A binder at this site has to cover leucines on a surface of helix and loop while also satisfying the polar and charged side chains around them. The target was Killer protein from Photorhabdus, and the binder was a nanobody. All structures and binding effects here were computed rather than measured.

Target: MIKSWKHKGLRKYYEKGTTAGIVAHHANRLDLLLNALDLASCLNDLSLPSFQLHPLTGDRKGIWAVSVSGNWRLTFEFNDGDVYTYGFQDASRRQRSESPGA

Starting nanobody: DVQLVESGGGLVQAGGSLRLSCAASGFTFSKHWMYWGRQAPGKGREWVSDISDDGRETYYASSVKGRFTISRDNAKNTLYLQMNNLKPEDTALYYCVKFLREYGKNQFVWGQGTQVTVSS

In silico complex, binder last:
């Protein structure tokens, strides 16, 4: 179940169908990804080959990524069936690699 | 109504080949990503392969990469899975799958499946 949202446009799209805060042609893909995240009980439920599910490393250790389209990624933490979404972004344009401090 | 009808399964010896087909109806096939899943006896479901709506992006589980090829014919509303160099561990019920996006009801729709049995 998705428990938190750091990306306001993504939340509005999932909850109300409003596309203003997302890339509109990603809508069908985001429906798939967000529904899969909301229903997942384990990470294997997210193992569709096109998701390219993988853990992030270094300063983003503990965060998972799935592919939206091209270099666009949806990032999240996963804990006992609960999902804490971080972002929706073009991975090729990543500007910062640091993790928040504990 | 969305309908997904798989065919082409059967009994084959290890090293053999099969081609699965999925006839799709009740939706605009060319607008949707399509998926193959499978379930081996006594095991959970496993995603096998998926393909983009226009057929230009294809993805495979590591267990089948290099042996299986997903394709689609949007003019015939048909999804395919070419399976080569089959192994006993490929024995499973194979399903054609689509994501159904409806107001208030988003879900995967699974067909009835076609049995593939690979003998040693």
């Amino acid at each position: 179940m998705i428990k938190s949202w750091k990306h306001k446009g993504l939340r509005k799209y999932y909850e109300k169908g409003t596309t203003a805060g997302i890339v509109a042609h990603h809508a069908n893909r985001l429906d798939l990804l967000l529904n899969a995240l909301d229903l997942a009980s384990c990470l294997n439920d997210l193992s569709l080959p096109s998701f390219q599910l993988h853990p992030l490393t270094g300063d983003r250790k503990g965060i998972w990524a799935v592919s939206v389209s091209g270099n666009w990624r949806l990032t999240f933490e996963f804990n006992d069936g609960d999902v804490y979404t971080y972002g929706f972004q073009d991975a090729s344009r990543r500007q910062r690699s640091e993790s928040p401090g504990a | 109504d969305v309908q997904l009808v798989e065919s082409g399964g059967g009994l084959v010896q290890a090293g053999g080949s099969l081609r699965l087909s999925c006839a799709a109806s009740g939706f605009t096939f060319s607008k949707h990503w399509m998926y193959w899943g499978r379930q081996a006896p006594g095991k959970g479901r496993e995603w096998v392969s998926d393909i983009s709506d226009d057929g230009r992006e294809t993805y495979y589980a590591s267990s089948v990469k290099g042996r299986f090829t997903i394709s689609r014919d949007n003019a015939k509303n048909t999804l395919y899975l070419q399976m080569n160099n089959l192994k006993p561990e490929d024995t499973a019920l194979y399903y054609c799958v689509k994501f159904l996006r409806e107001y208030g009801k988003n879900q995967f729709v699974w067909g009835q499946g076609t049995q593939v049995t690979v003998s040693s």

Numbering is sequential along each chain, not by an antibody scheme, and all mutations were in the binder.

Round 1 tried Y35F at a framework tyrosine that lay against target Leu48. Predicted binding improved, and the mutation was kept. Phe35 touched both Leu32 and Leu48, while binder Trp33 gained target Arg29. Losing the hydroxyl probably suited this greasy patch.

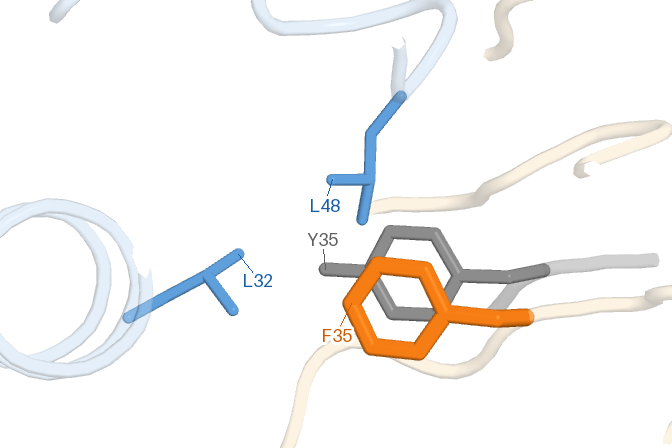
Y35F beside target Leu32 and Leu48, with the old side chain gray, the new one orange and target residues blue. Dashes in these pictures mark polar contacts in a single prediction; the text follows the consensus of the predictions, so the two can differ.

Round 2 tried D50F in CDR2, where Asp50 hydrogen-bonded to the backbone and side chain of target Ser50. The swap severely impaired modelled binding. No reliable pose emerged, plausibly because phenylalanine can make neither bond.

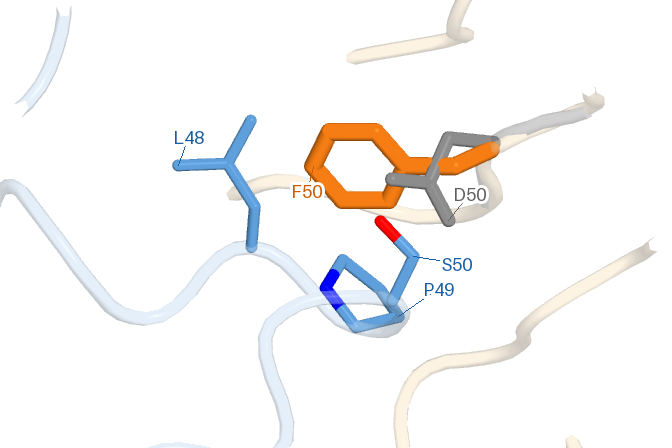
D50F overlaid on the earlier pose, with target Leu48, Pro49 and Ser50.

Round 3 tried W33T+N106F. Trp33 in CDR1 covered target Arg29, Leu32 and Ser50, and Asn106 in CDR3 hydrogen-bonded to target Asn35. The variant was predicted to bind more loosely than the best design so far. Thr33 held no steady contact, and Phe106 touched Tyr14 and Asn35 without the bond. Either loss could have been responsible.

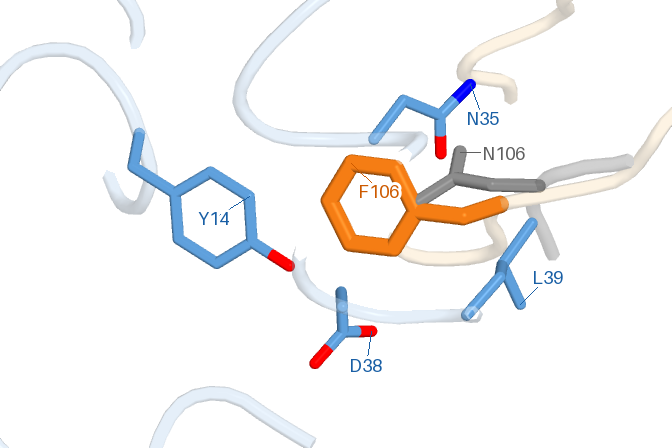
N106F with target Tyr14, Asn35, Asp38 and Leu39.

Round 4 tried D50N, turning the acid that held target Ser50 into an amide. Computed binding was greatly diminished, with no dependable pose. Since the shape barely changed, the charge or the paired acceptor oxygens probably mattered.

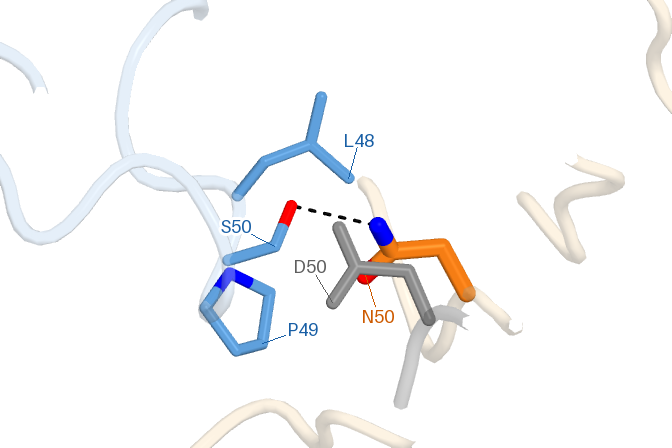
D50N with target Leu48, Pro49 and Ser50.

Round 5 tried L100T+N106S in CDR3. Leu100 had no steady target contact, and Asn106 bonded to target Asn35. The pair increased predicted affinity and was carried forward. Thr100 also stayed clear of the target, while Ser106 kept the bond and added Leu39, perhaps fitting more closely. The gain came despite losing a salt bridge from binder Arg101 to target Asp31 and a backbone hydrogen bond from binder Lys31 to target Asn28.

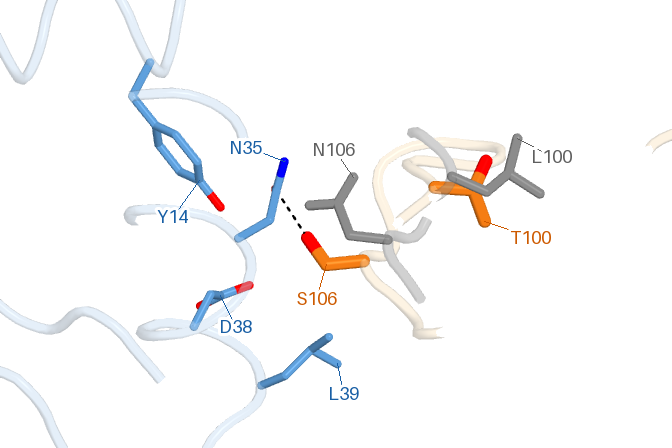
L100T+N106S with target Tyr14, Asn35, Asp38 and Leu39.

Round 6 tried D53L in CDR2, where Asp53 hydrogen-bonded to target Asn28. Predicted binding was essentially unchanged, so Asp53 stayed. Leu53 rested against Asn28, and binder Lys31 regained its backbone bond there, possibly offsetting the loss.

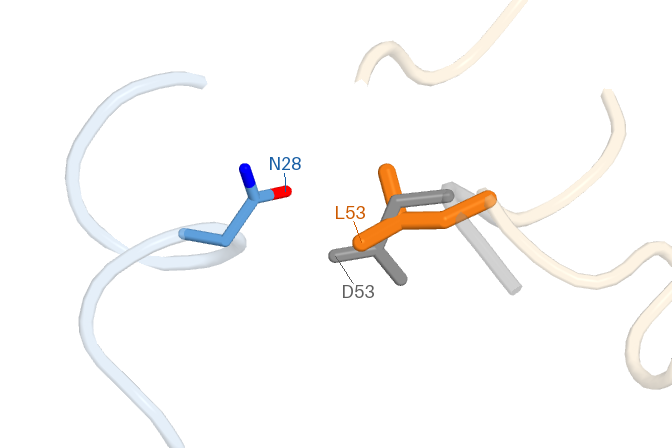
D53L with target Asn28.

Round 7 tried Y59D+F108Y. Tyr59 in CDR2 lay on target Pro49 and Ser50, and Phe108 in CDR3 on Leu48. Together the swaps badly impaired modelled binding and left no convincing pose. Removing the ring from the proline or adding a hydroxyl near the leucine could have been the cause.

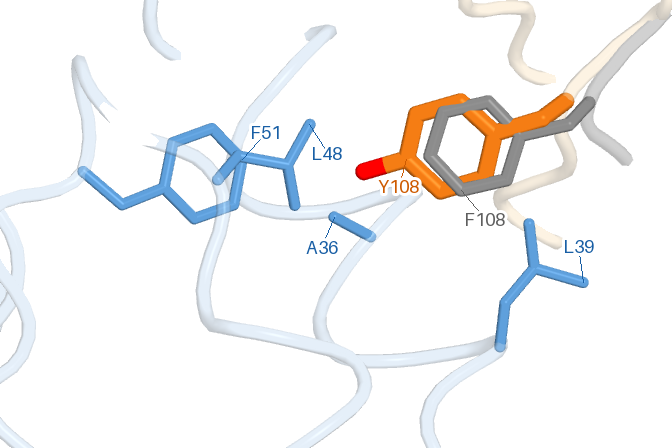
F108Y overlaid on the earlier pose, with target Ala36, Leu39, Leu48 and Phe51.

Round 8 tried Y59E+S106K, replacing the ring on target Pro49 and Ser50 and the serine on Asn35 and Leu39. The prediction was looser binding. The nanobody took a different pose, with Glu59 forming salt bridges to target Lys12 and Lys16, and Lys106 bonding to target Tyr13 and Asp31. These pairings apparently did not repay the loss of the original fit.

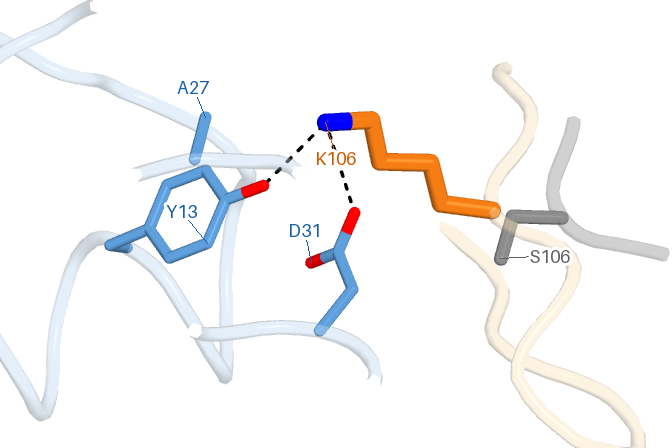
S106K with target Tyr13, Ala27 and Asp31, the old binder overlaid on the new pose.

Round 9 tried D50S, offering target Ser50 a hydroxyl in place of the carboxylate. Computed binding fell sharply, and the pose was uncertain. Serine is polar, but was probably too short or lacked the needed charge.

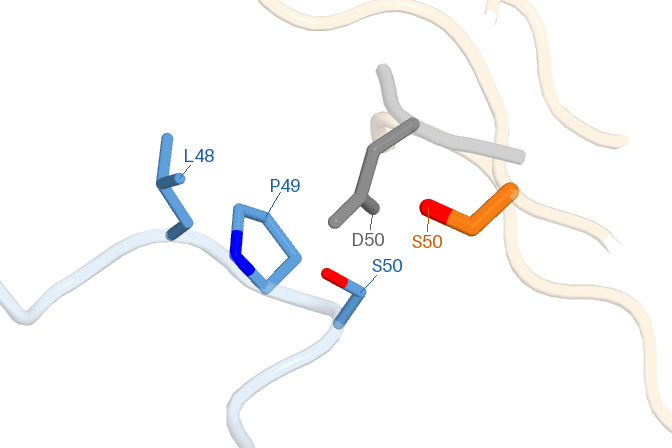
D50S with target Leu48, Pro49 and Ser50.

Round 10 tried D50W+R101Y. Asp50 held target Ser50, while Arg101 in CDR3 hydrogen-bonded to target Tyr14 and Asn35. The pair greatly decreased predicted affinity, with no trustworthy pose. Losing Asp50 could explain that alone, so little was learned about Arg101.

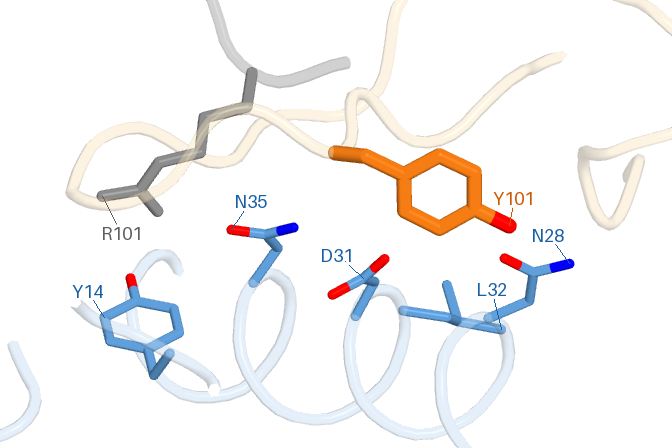
R101Y overlaid on the earlier pose, with target Tyr14, Asn28, Asp31, Leu32 and Asn35.

Round 11 tried S106I at the serine that bonded to target Asn35 and touched Leu39. Predicted binding was impaired. Ile106 still touched both but made no hydrogen bond, suggesting that nonpolar bulk could not replace the hydroxyl.

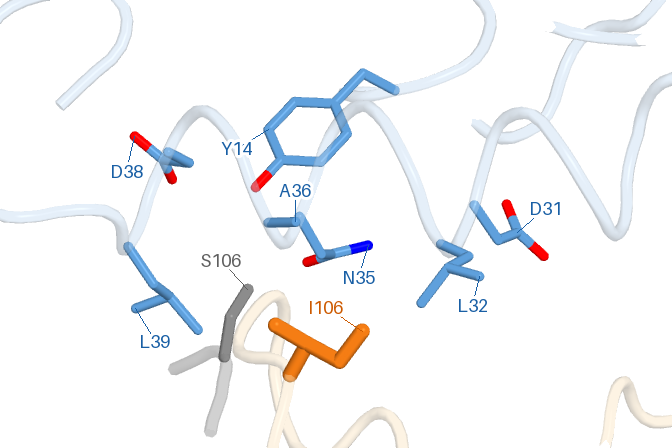
S106I with target residues including Tyr14, Asn35, Asp38 and Leu39.

Round 12 tried S106N+Q107Y. Ser106 contacted target Asn35 and Leu39, while its neighbor Gln107 only grazed Leu39. The change weakened modelled binding. Asn106 kept the Asn35 bond but lost Leu39, and Tyr107 found no lasting contact, so reduced cover of that leucine may have been the cost.

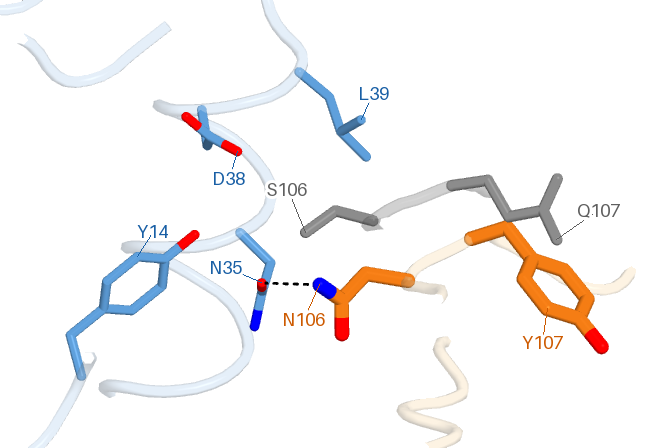
S106N+Q107Y with target Tyr14, Asn35, Asp38 and Leu39.

Round 13 tried S106N alone, reverting the serine on target Asn35 and Leu39. Binding was predicted to be looser than in the best design so far. Again the Asn35 bond survived and the Leu39 contact went. With Thr100 still present, this pointed to serine as the useful part of round 5.

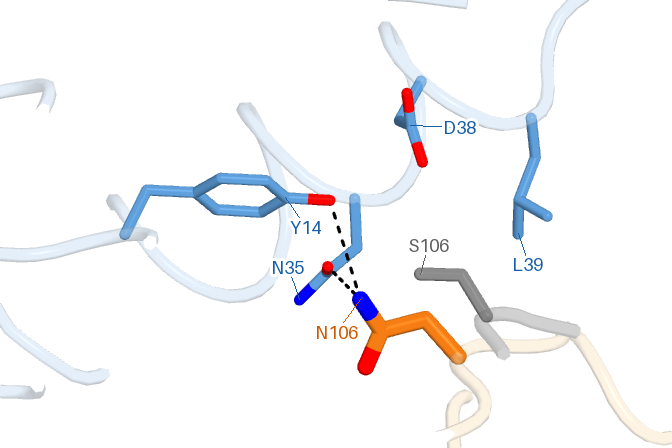
S106N with target Tyr14, Asn35, Asp38 and Leu39.

Round 14 tried W33Y at the tryptophan spanning target Arg29, Leu32 and Ser50. Computed binding was much diminished. Tyr33 retained only Leu32, probably because a single ring could not bridge helix and loop as the indole did.

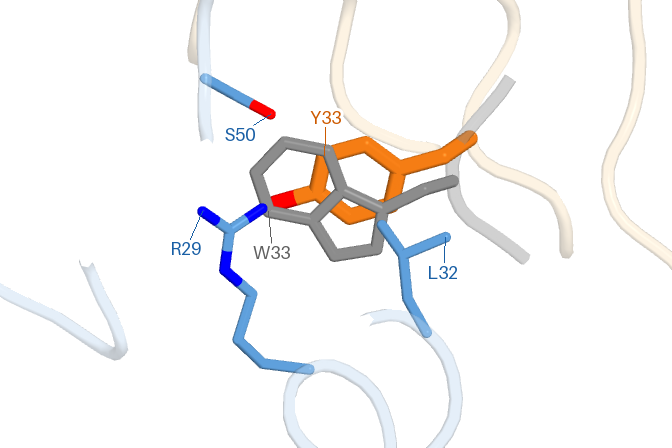
W33Y with target Arg29, Leu32 and Ser50.

Round 15 tried D50K+R101L, replacing the acid on target Ser50 and the arginine on Tyr14 and Asn35. Predicted affinity dropped steeply, and no pose was credible. Reversing the charge at binder position 50 was a likely cause, though the mutations were not separated.

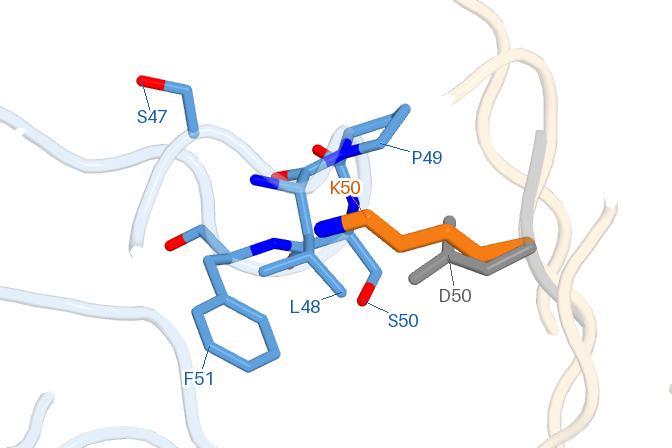
D50K overlaid on the earlier pose, with target Ser47 through Phe51.

Round 16 tried D50G+S106A at the side chains bonded to target Ser50 and Asn35, respectively. Predicted binding was severely impaired, without a reliable pose. Neither replacement can make side-chain hydrogen bonds, and losing Asp50 was probably enough.

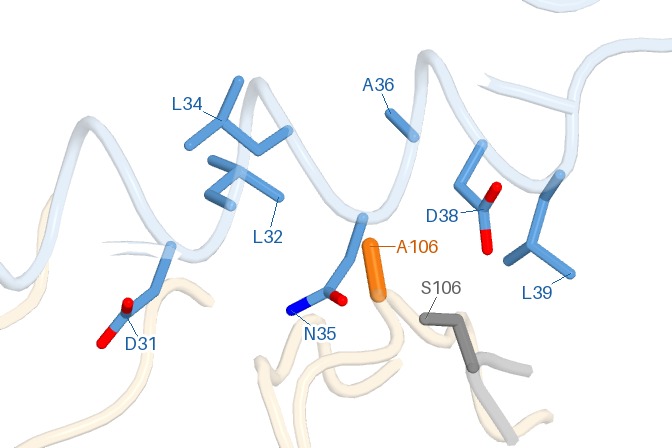
S106A overlaid on the earlier pose, with target residues including Asn35, Asp38 and Leu39.

Round 17 tried K31R+D50T. Lys31 in CDR1 only brushed target Asn28, while Asp50 held Ser50. The swaps greatly weakened modelled binding and left the pose unresolved. Threonine presumably shared serine's shortcomings, obscuring any effect of Arg31.

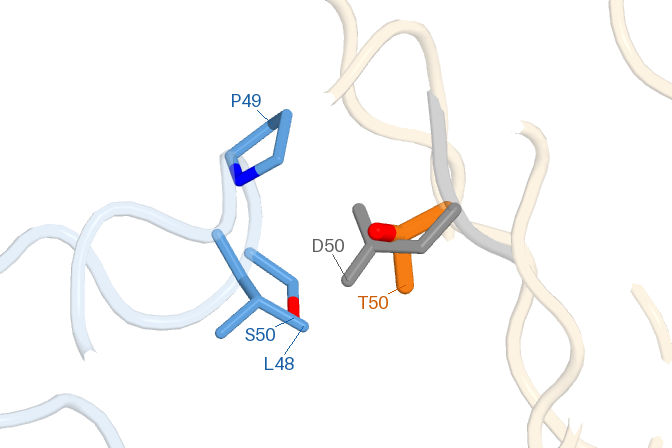
D50T overlaid on the earlier pose, with target Leu48, Pro49 and Ser50.

Round 18 tried F108E at the CDR3 ring resting on target Leu48. The variant was predicted to bind far more tightly and was kept. Glu108 merely grazed target Leu39, while binder Ser106 gained a hydrogen bond to target Tyr14 and Lys31 recovered its backbone bond to Asn28. CDR3 may have settled better without the ring, but the glutamate's own contacts did not explain so large a gain.

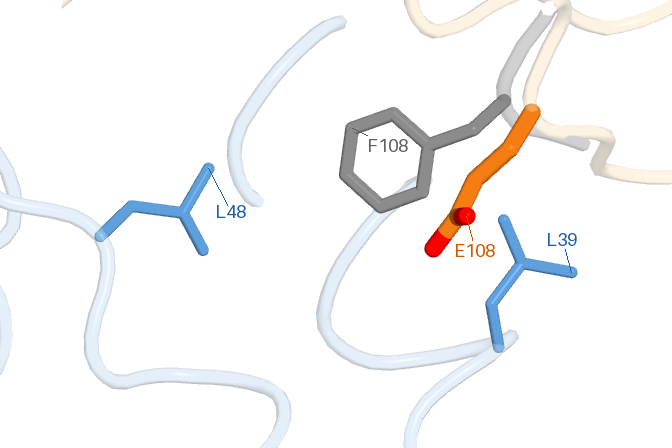
F108E with target Leu39 and Leu48.

The best design overall was Y35F+L100T+N106S+F108E, with a confidently modelled interface and far better predicted binding than the start.

Final nanobody: DVQLVESGGGLVQAGGSLRLSCAASGFTFSKHWMFWGRQAPGKGREWVSDISDDGRETYYASSVKGRFTISRDNAKNTLYLQMNNLKPEDTALYYCVKFTREYGKSQEVWGQGTQVTVSS

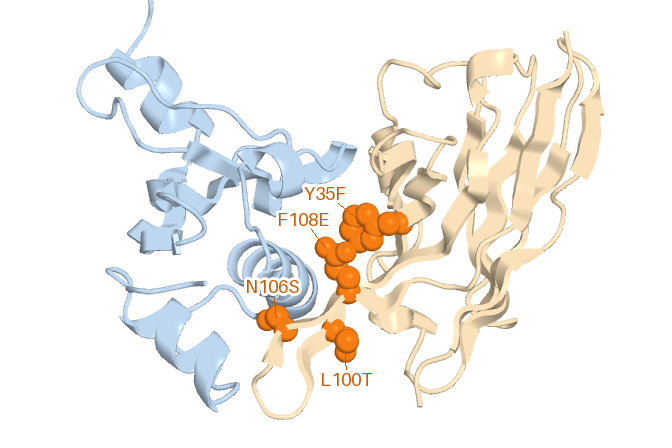
The final complex, with the target pale blue, the binder pale orange and the mutated side chains as orange spheres.

For this target, the predictions favored an aspartate at binder position 50, hydrogen-bonded to target Ser50. Every variant without it fared far worse, even with asparagine. Around it they favored aromatic cover: Trp33 across target Arg29, Leu32 and Ser50, and phenylalanine over tyrosine at position 35 against Leu32 and Leu48. Binder Trp47 and Phe99 also covered target leucines but were never varied. Tyr59 on target Pro49 and Arg101 on target Tyr14 looked worth keeping, though they were changed only alongside other residues.

In CDR3, the predictions favored a small hydroxyl at position 106, where serine ended up bonded to target Tyr14, Asn35 and Asp38, and glutamate over phenylalanine at 108. Position 53 in CDR2 tolerated aspartate or leucine. The changes to avoid were replacing Asp50, shrinking Trp33, enlarging Ser106 and, less certainly, putting an acid at position 59.